# Designing a nanobody against GpW

The target is the prophage baseplate assembly protein GpW from Enterobacterales.

Target sequence: MSTGYTGMNHAGYGTLTDIDHLNQSITDIILTPEGSRVMRREYGSNLPALLDSPANEITRLRCMSAAVIAITRWEPRVAINSVDLTWRNNGSAVLSMSYLIVSTMQSASISVDIQGGKDADN

Starting nanobody, numbered sequentially along its chain: QVQLVETGGGLVQAGGSLRLSCVASGGISSNSVVGWFRQAPGKERDFVAGIRLINGSTYYQDSVKGRFTISRDNAKNTVYLQMNSLKPEDTAVYYCKAVKLTVYSNSPMPEVWGRGTLVTVSS

Structure prediction before any mutation:
Amino acid sequence: MSTGYTGMNHAGYGTLTDIDHLNQSITDIILTPEGSRVMRREYGSNLPALLDSPANEITRLRCMSAAVIAITRWEPRVAINSVDLTWRNNGSAVLSMSYLIVSTMQSASISVDIQGGKDADN
Amino acid sequence: QVQLVETGGGLVQAGGSLRLSCVASGGISSNSVVGWFRQAPGKERDFVAGIRLINGSTYYQDSVKGRFTISRDNAKNTVYLQMNSLKPEDTAVYYCKAVKLTVYSNSPMPEVWGRGTLVTVSS
Repeated sequence: MSTGYTGMNHAGYGTLTDIDHLNQSITDIILTPEGSRVMRREYGSNLPALLDSPANEITRLRCMSAAVIAITRWEPRVAINSVDLTWRNNGSAVLSMSYLIVSTMQSASISVDIQGGKDADN
Repeated sequence: QVQLVETGGGLVQAGGSLRLSCVASGGISSNSVVGWFRQAPGKERDFVAGIRLINGSTYYQDSVKGRFTISRDNAKNTVYLQMNSLKPEDTAVYYCKAVKLTVYSNSPMPEVWGRGTLVTVSS
């Protein structure tokens, strides 16, 4: 299974293992459709469903909001600084996020590759 | 431009209590995280407790859970650390740190430290 993310440790207070676990959690929340887990139906984000919509600015803003809502709810160890979503030519998107690790108050970043619903033939 | 001043440190007997204050002059954005760190002699500076000012979410190091409480008074630009049931191992210089979260993904997050206040817990 691909990690689906790229991140870095900006200040050296956290270990690479700790940041990898945070980035895995963030990625899982983003890519898990809300309602898809039997034991936790609210877990995840609306982002996968929103990527079925046309790749326009309104959809981009909705995706960014969905990411903020989901991460804020399900990953309390991070405080989101900023989020950005960039469309790719193949119908996929890249979600970029910078955040503060609350327990060390150090910054970090992640990029999550998100597949669109129409990306079957590549 | 934001300056942090810690007060409330001092000498206290084991089992006692102290309340530290961190006052942010120049104002502090509600989109900030404020935390307390401590440094004992010969050790690295360690996280103690933190609070996100916009929603009041709090975070604690395991060794202080149940004994320390972080709180805020946004109107006074002040964050408090109530330290109860103090132990000699809590002896340290306590520092306040603030990090302002920005809206731009490629911008550094501005951060500031206070000068520290000494807490000594005697047996």

All structures and effects on binding described here come from computation, not from experiment.

## R52K and L101I

The binder's Arg52 rests against target Ala79, and its Leu101 against target Ala79 and Leu100. What do R52K and L101I do?

Prediction: Predicted affinity is essentially unchanged, so the starting design remains the current lead. Lys52 hydrogen-bonds to the target backbone at Pro76 and Val78, and Ile101 keeps leucine's partners. Lost contacts with target Asn81 and Ser107 may offset the gains.

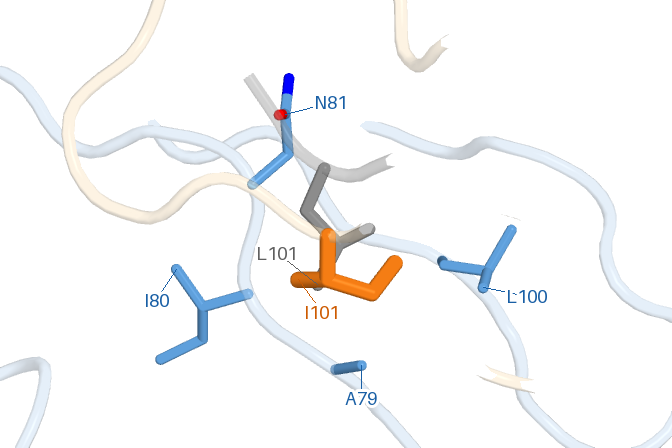
L101I is shown with the old side chain gray, the new one orange, and target Ala79, Ile80, Asn81 and Leu100 blue. These views use one predicted model apiece and draw its polar contacts as dashes; the text goes by what most predictions agree on, which may be fewer bonds.

## Y59I, V99W and T102L

Binder Tyr59 contacts target Pro76 and Val102, Val99 lies against target Leu100 and Met105, and Thr102 hydrogen-bonds to target Asn81. How do Y59I, V99W and T102L fare?

Prediction: Predicted affinity falls, and the binder cannot be placed reliably. Tryptophan may crowd the interface, while the other replacements remove hydroxyl groups capable of hydrogen bonding.

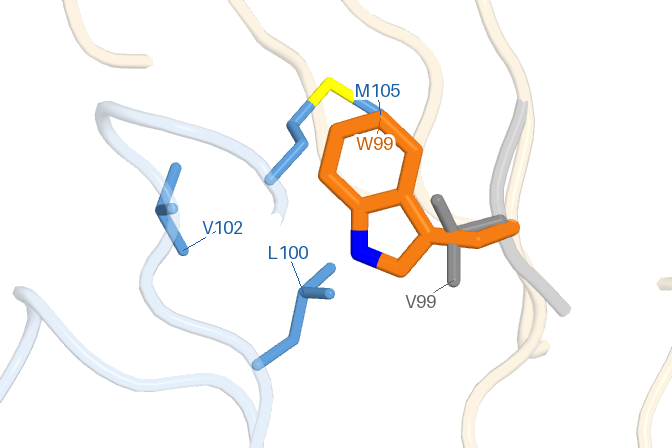
V99W is overlaid on the earlier pose beside target Leu100, Val102 and Met105.

## G35L and L101P

Gly35 in the binder's CDR1 grazes target Met105, while Leu101 in CDR3 covers target Ala79 and Leu100. What follows from G35L and L101P?

Prediction: The pair lowers predicted affinity and leaves the binding geometry uncertain. Leucine may lack room, or proline may bend the loop unfavorably.

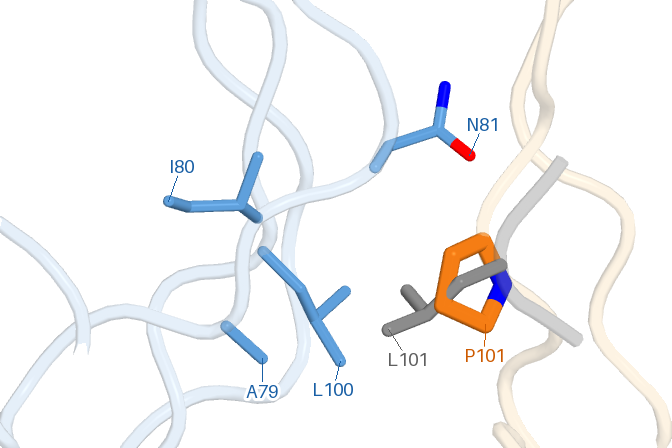
L101P appears on the earlier pose with target Ala79, Ile80, Asn81 and Leu100.

## I54R and S105K

Binder Ile54 in CDR2 has no consistent partner, and Ser105 in CDR3 only brushes target Ser82. What happens with I54R and S105K?

Prediction: Predicted affinity rises, and this variant becomes the current lead. Lys105 forms a salt bridge with target Asp84, while Arg54 finds no lasting contact. The charge pair is the likelier explanation, though neither replacement is tested alone.

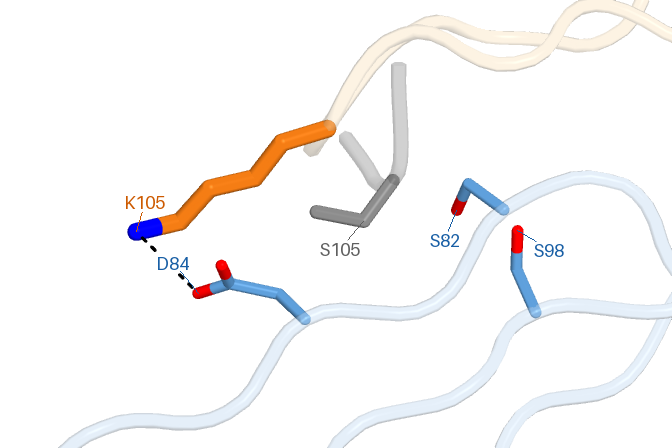
S105K is shown with target Ser82, Asp84 and Ser98.

## Y59F and V99F

Binder Tyr59 leans on target Val102, and Val99 on target Leu100 and Met105. What if both become phenylalanine, through Y59F and V99F?

Prediction: Predicted affinity falls sharply, and no dependable pose emerges. A ring may be too bulky at position 99, although the lost tyrosine hydroxyl could also matter.

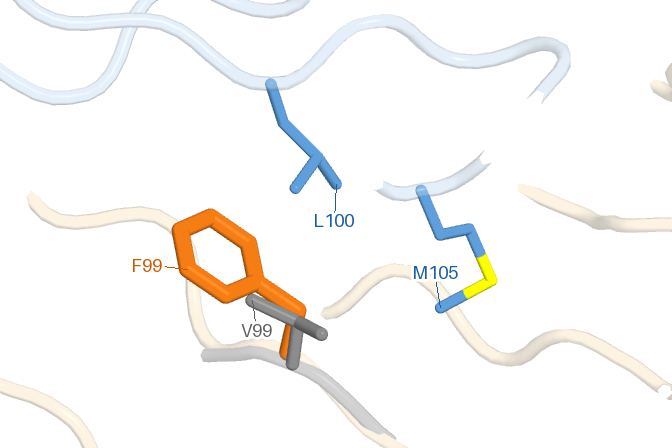
V99F is placed on the earlier pose near target Leu100 and Met105.

## R52N, Y59G and M109P

Binder Arg52 touches target Ala79, Tyr59 touches target Val102, and Met109 in CDR3 spans target Asn81, Tyr99, Leu100 and Ser107. What comes of R52N, Y59G and M109P?

Prediction: Together they raise predicted affinity, and all three are carried forward. Asn52 and Gly59 hardly reach the target, and Pro109 keeps only target Asn81. Elsewhere some contacts disappear, but binder Ser57 gains a hydrogen bond to the backbone of target Pro76, and Leu101 meets target Asn81. Smaller side chains may let the loops settle differently.

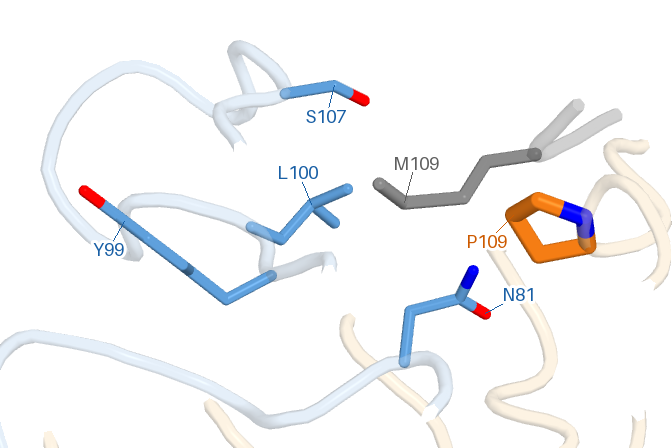
M109P is shown with target Asn81, Tyr99, Leu100 and Ser107.

## V99G and T102K

Binder Val99 now sits against target Leu100, and Thr102 hydrogen-bonds to the backbone of target Asn81. How does the design respond to V99G and T102K?

Prediction: There is a large fall in predicted affinity, with no trustworthy pose. Glycine removes a hydrophobic side chain, and lysine may be unable to reproduce threonine's short-range bonding.

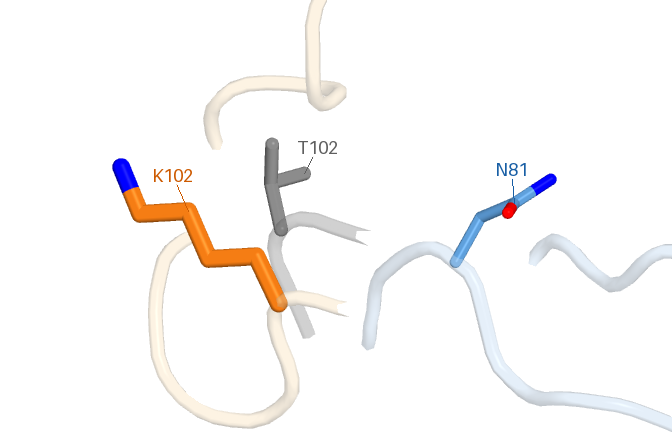
T102K is shown beside target Asn81.

## T102P and Y104S

Binder Thr102 bonds to target Asn81, while Tyr104, also in CDR3, lies across target Met64, Ser65, Val68 and Val83. What do T102P and Y104S bring?

Prediction: Predicted affinity drops steeply. Pro102 scarcely meets target Asn81, and Ser104 holds no stable contact. Proline's lack of a backbone NH and the loss of aromatic packing may both contribute.

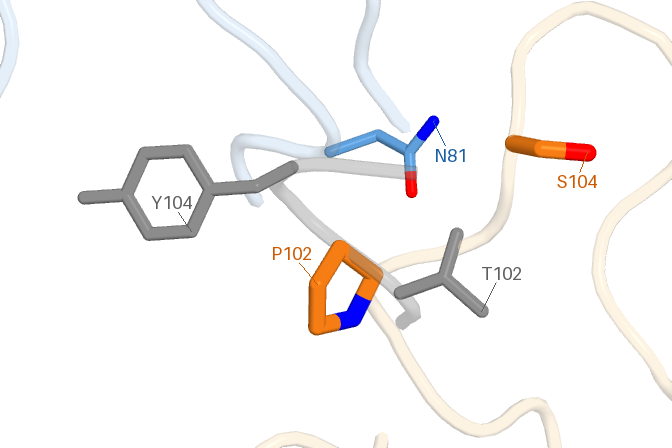
Y104S and T102P appear with target Asn81, the old binder overlaid on the new pose.

## G59L and Y104W

Binder Gly59 skims target Val102 and Ser103, and Tyr104 covers the patch around target Met64 and Val83. What is the effect of G59L and Y104W?

Prediction: Predicted affinity rises, giving a new current lead. The pose shifts: Leu59 nestles against target Arg77 and Val102, and binder Val33 and Phe47 also reach that valine. Trp104 has no consistent partner, so hydrophobic packing around target Val102 is a plausible source of the gain.

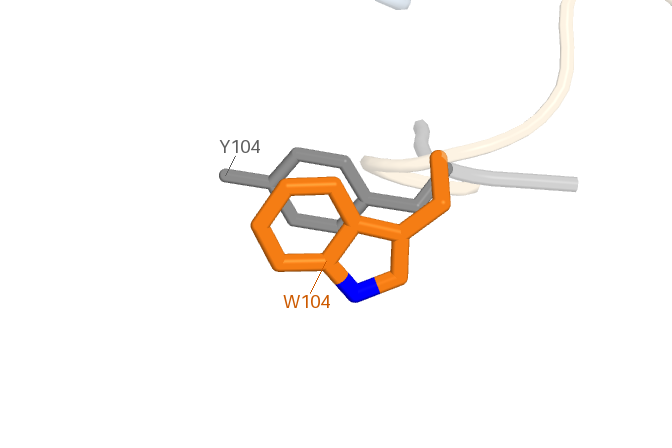
Y104W is shown with the old binder on the new pose and no target residue near enough to draw.

## T102N

Binder Thr102 hydrogen-bonds to target Asn81 through both backbone and side chain. What does T102N do alone?

Prediction: This replacement lifts predicted affinity and is kept. Asn102 retains only the backbone bond, but binder Trp104 gains a hydrogen bond to target Asn81 and settles against target Leu100 and Ser107. The benefit appears indirect, through a loop arrangement that engages the tryptophan.

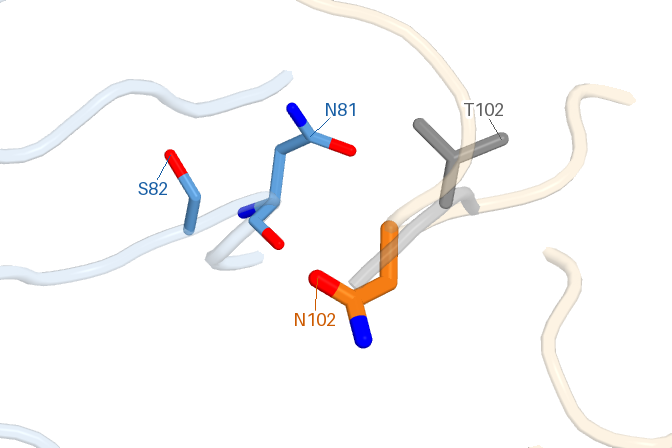
T102N is shown with target Asn81 and Ser82.

## L59G and W104F

Binder Leu59 contacts target Arg77 and Val102, and Trp104 engages target Asn81, Leu100 and Ser107. Where do L59G and W104F take the design?

Prediction: Predicted affinity falls a long way. The pose shifts, Gly59 makes only glancing contact, and Phe104 moves to target Met64, Ser65 and Val83. Binder Val33 and Phe47 lose target Val102, suggesting that this hydrophobic cluster matters.

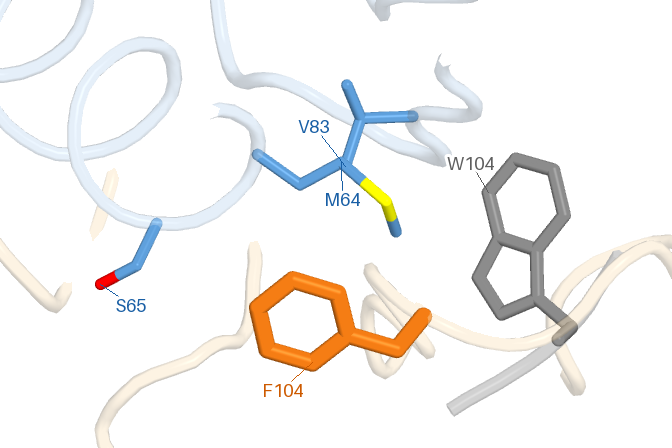
W104F appears with target Met64, Ser65 and Val83, the old binder overlaid on the new pose.

## W104F and S107G

Binder Trp104 bonds to target Asn81, while the binder's Ser107 lightly touches the target's own Ser107. What results from W104F and S107G?

Prediction: The variant's predicted affinity falls. Phe104 keeps similar packing and the backbone bond, but lacks the ring NH for a side-chain bond to target Asn81. Gly107 stays peripheral, and binder Asn106 loses its backbone bond to target Ser107. Either missing bond could contribute.

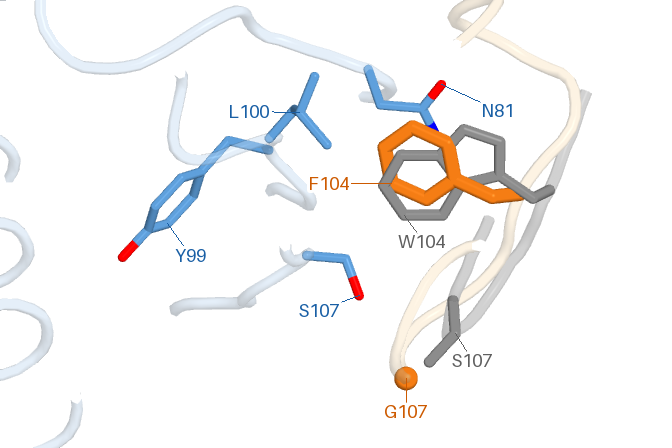
W104F and S107G are shown with target Asn81, Tyr99, Leu100 and Ser107.

## V99L and W104F

Binder Val99 meets target Leu100 and Met105, and Trp104 meets target Asn81, Leu100 and Ser107. How does V99L combine with W104F?

Prediction: Predicted affinity falls markedly. Leu99 keeps valine's partners, but Phe104 has no persistent contact, and binder Asn106 again loses its bond. The longer leucine may displace a loop that phenylalanine anchors less well.

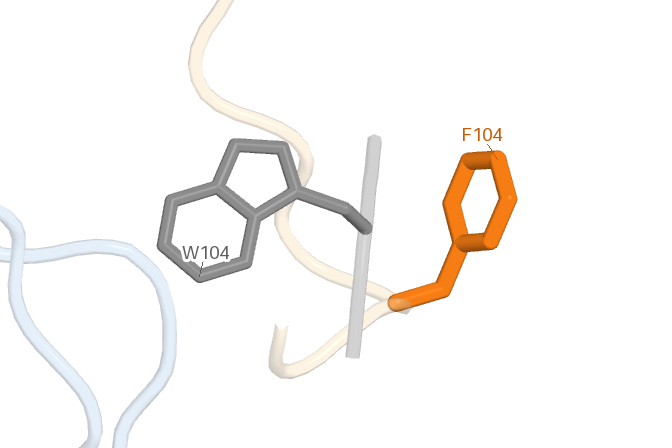
W104F is shown with the old binder on the new pose and no target residue within drawing range.

## V99L and S107G

Binder Val99 rests on target Leu100 and Met105, and binder Ser107 grazes target Ser107. What about V99L with S107G?

Prediction: Predicted affinity goes down. Both positions keep their contacts, yet the bond from binder Asn106 to target Ser107 disappears. CDR3 seems sensitive to small changes in shape or flexibility even with Trp104 present.

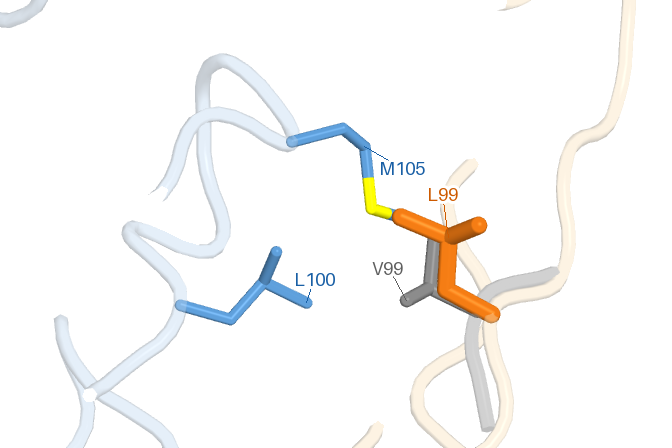
V99L appears with target Leu100 and Met105, the old binder overlaid on the new pose.

## V33Y and G35Y

In the binder's CDR1, Val33 touches target Leu100, Val102 and Met105, and Gly35 just reaches that methionine. What do V33Y and G35Y change?

Prediction: They bring a steep fall in predicted affinity, and the pose is unresolved. Two aromatic rings probably exceed the space over this hydrophobic patch.

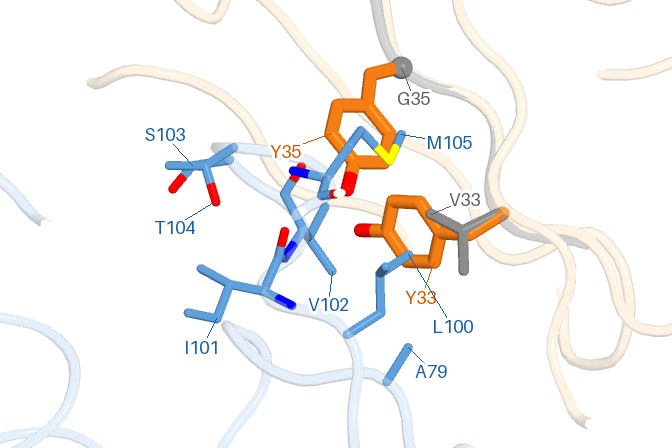
V33Y and G35Y are overlaid on the earlier pose near target residues including Leu100, Val102 and Met105.

## L59G, K100R and W104F

Binder Leu59 lies against target Arg77 and Val102, Lys100 has no regular partner, and Trp104 contacts target Asn81, Leu100 and Ser107. How do L59G, K100R and W104F perform?

Prediction: Predicted affinity ends up far lower. In a shifted pose, Gly59 hardly touches the target, Arg100 stays unengaged, and Phe104 meets target Met64 and Val83. As with L59G and W104F alone, lost packing around target Val102 may be responsible.

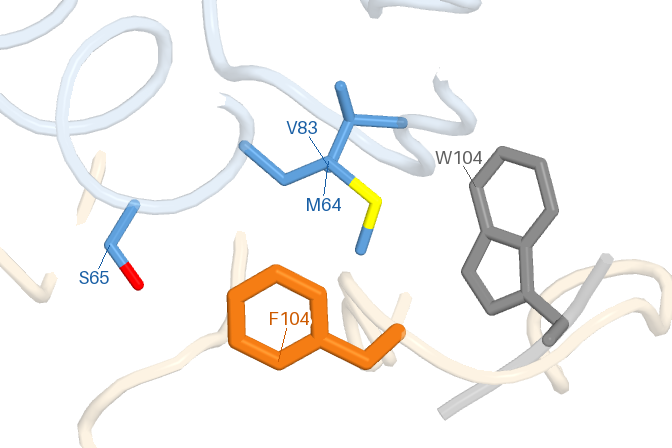
W104F is drawn with target Met64, Ser65 and Val83, the old binder placed on the new pose.

## G50A and S57R

In the binder's CDR2, Gly50 brushes target Val102 and Ser57 brushes target Pro76. What happens with G50A and S57R?

Prediction: Predicted affinity holds about level, and the current lead stays. Ala50 remains marginal, Arg57 only skims target Thr72 and Arg73, and binder Val33 loses target Val102. Neither new side chain seems to add substantial contact.

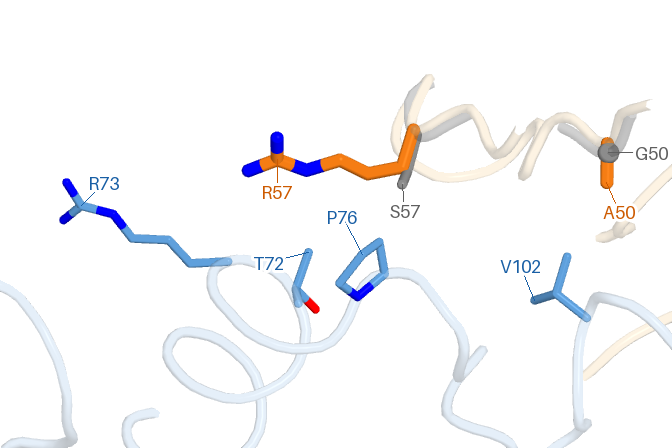
S57R and G50A are shown with target Thr72, Arg73, Pro76 and Val102.

## V99W, L101E and P108N

Binder Val99 and Leu101 together cover target Ala79, Leu100 and Met105, with binder Pro108 at the edge of that patch. What do V99W, L101E and P108N produce?

Prediction: Predicted affinity falls heavily, without a reliable pose. Excess bulk, a charge against nonpolar surface and the loss of proline's rigidity are all possible causes.

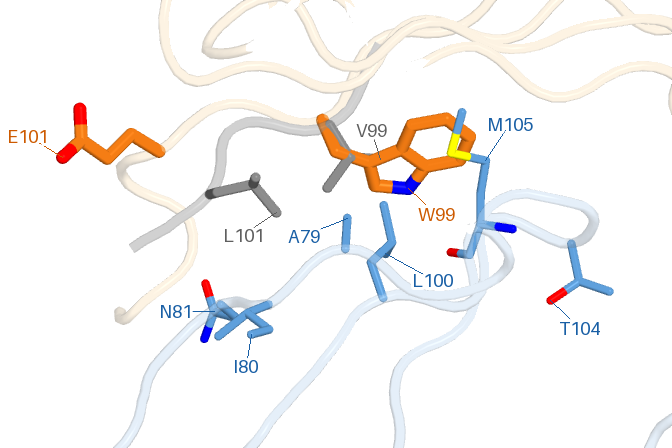
V99W and L101E appear on the earlier pose near target residues including Ala79, Leu100 and Met105.

## What does this target want from a binder?

The best design overall is the one reached with T102N. It carries R52N, I54R, Y59L, T102N, Y104W, S105K and M109P, and its predicted affinity is far above that of the start, with a confidently modelled interface.

Final sequence: QVQLVETGGGLVQAGGSLRLSCVASGGISSNSVVGWFRQAPGKERDFVAGINLRNGSTLYQDSVKGRFTISRDNAKNTVYLQMNSLKPEDTAVYYCKAVKLNVWKNSPPPEVWGRGTLVTVSS

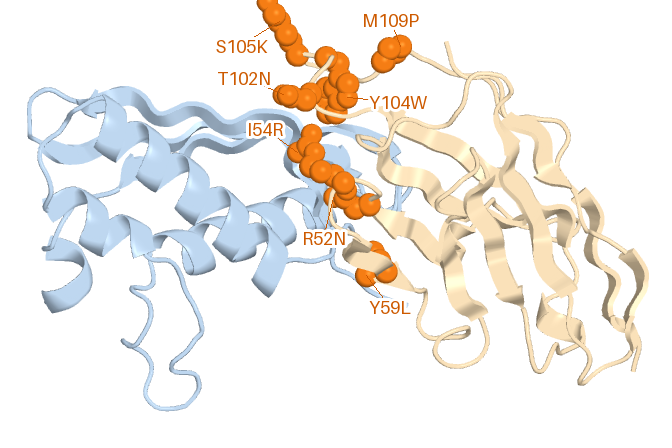
The final complex shows the target in pale blue, the binder in pale orange and the changed side chains as orange spheres.

The predictions favor hydrophobic cover for target Ala79, Leu100, Val102 and Met105. Binder Val33, Leu59, Val99 and Leu101 supply it with aliphatic side chains, supported by Lys97 and the framework's Phe37 and Phe47.

They also favor a CDR3 that hydrogen-bonds to the target's strands. Asparagine at binder position 102 appears to help Trp104 both pack and bond at target Asn81, while the backbone of binder Asn106 holds target Ser107. Binder Lys105 arrives with a predicted gain, but its salt bridge is not among the final design's steady contacts.

Changes to avoid, though all are tested only in combination, are bulky residues at binder positions 33 and 35, larger or smaller residues in place of Val99, proline or glutamate at 101, and proline, leucine or lysine at 102. In the final pose, the predictions also disfavor variants that trim Leu59 to glycine or exchange Trp104 for phenylalanine.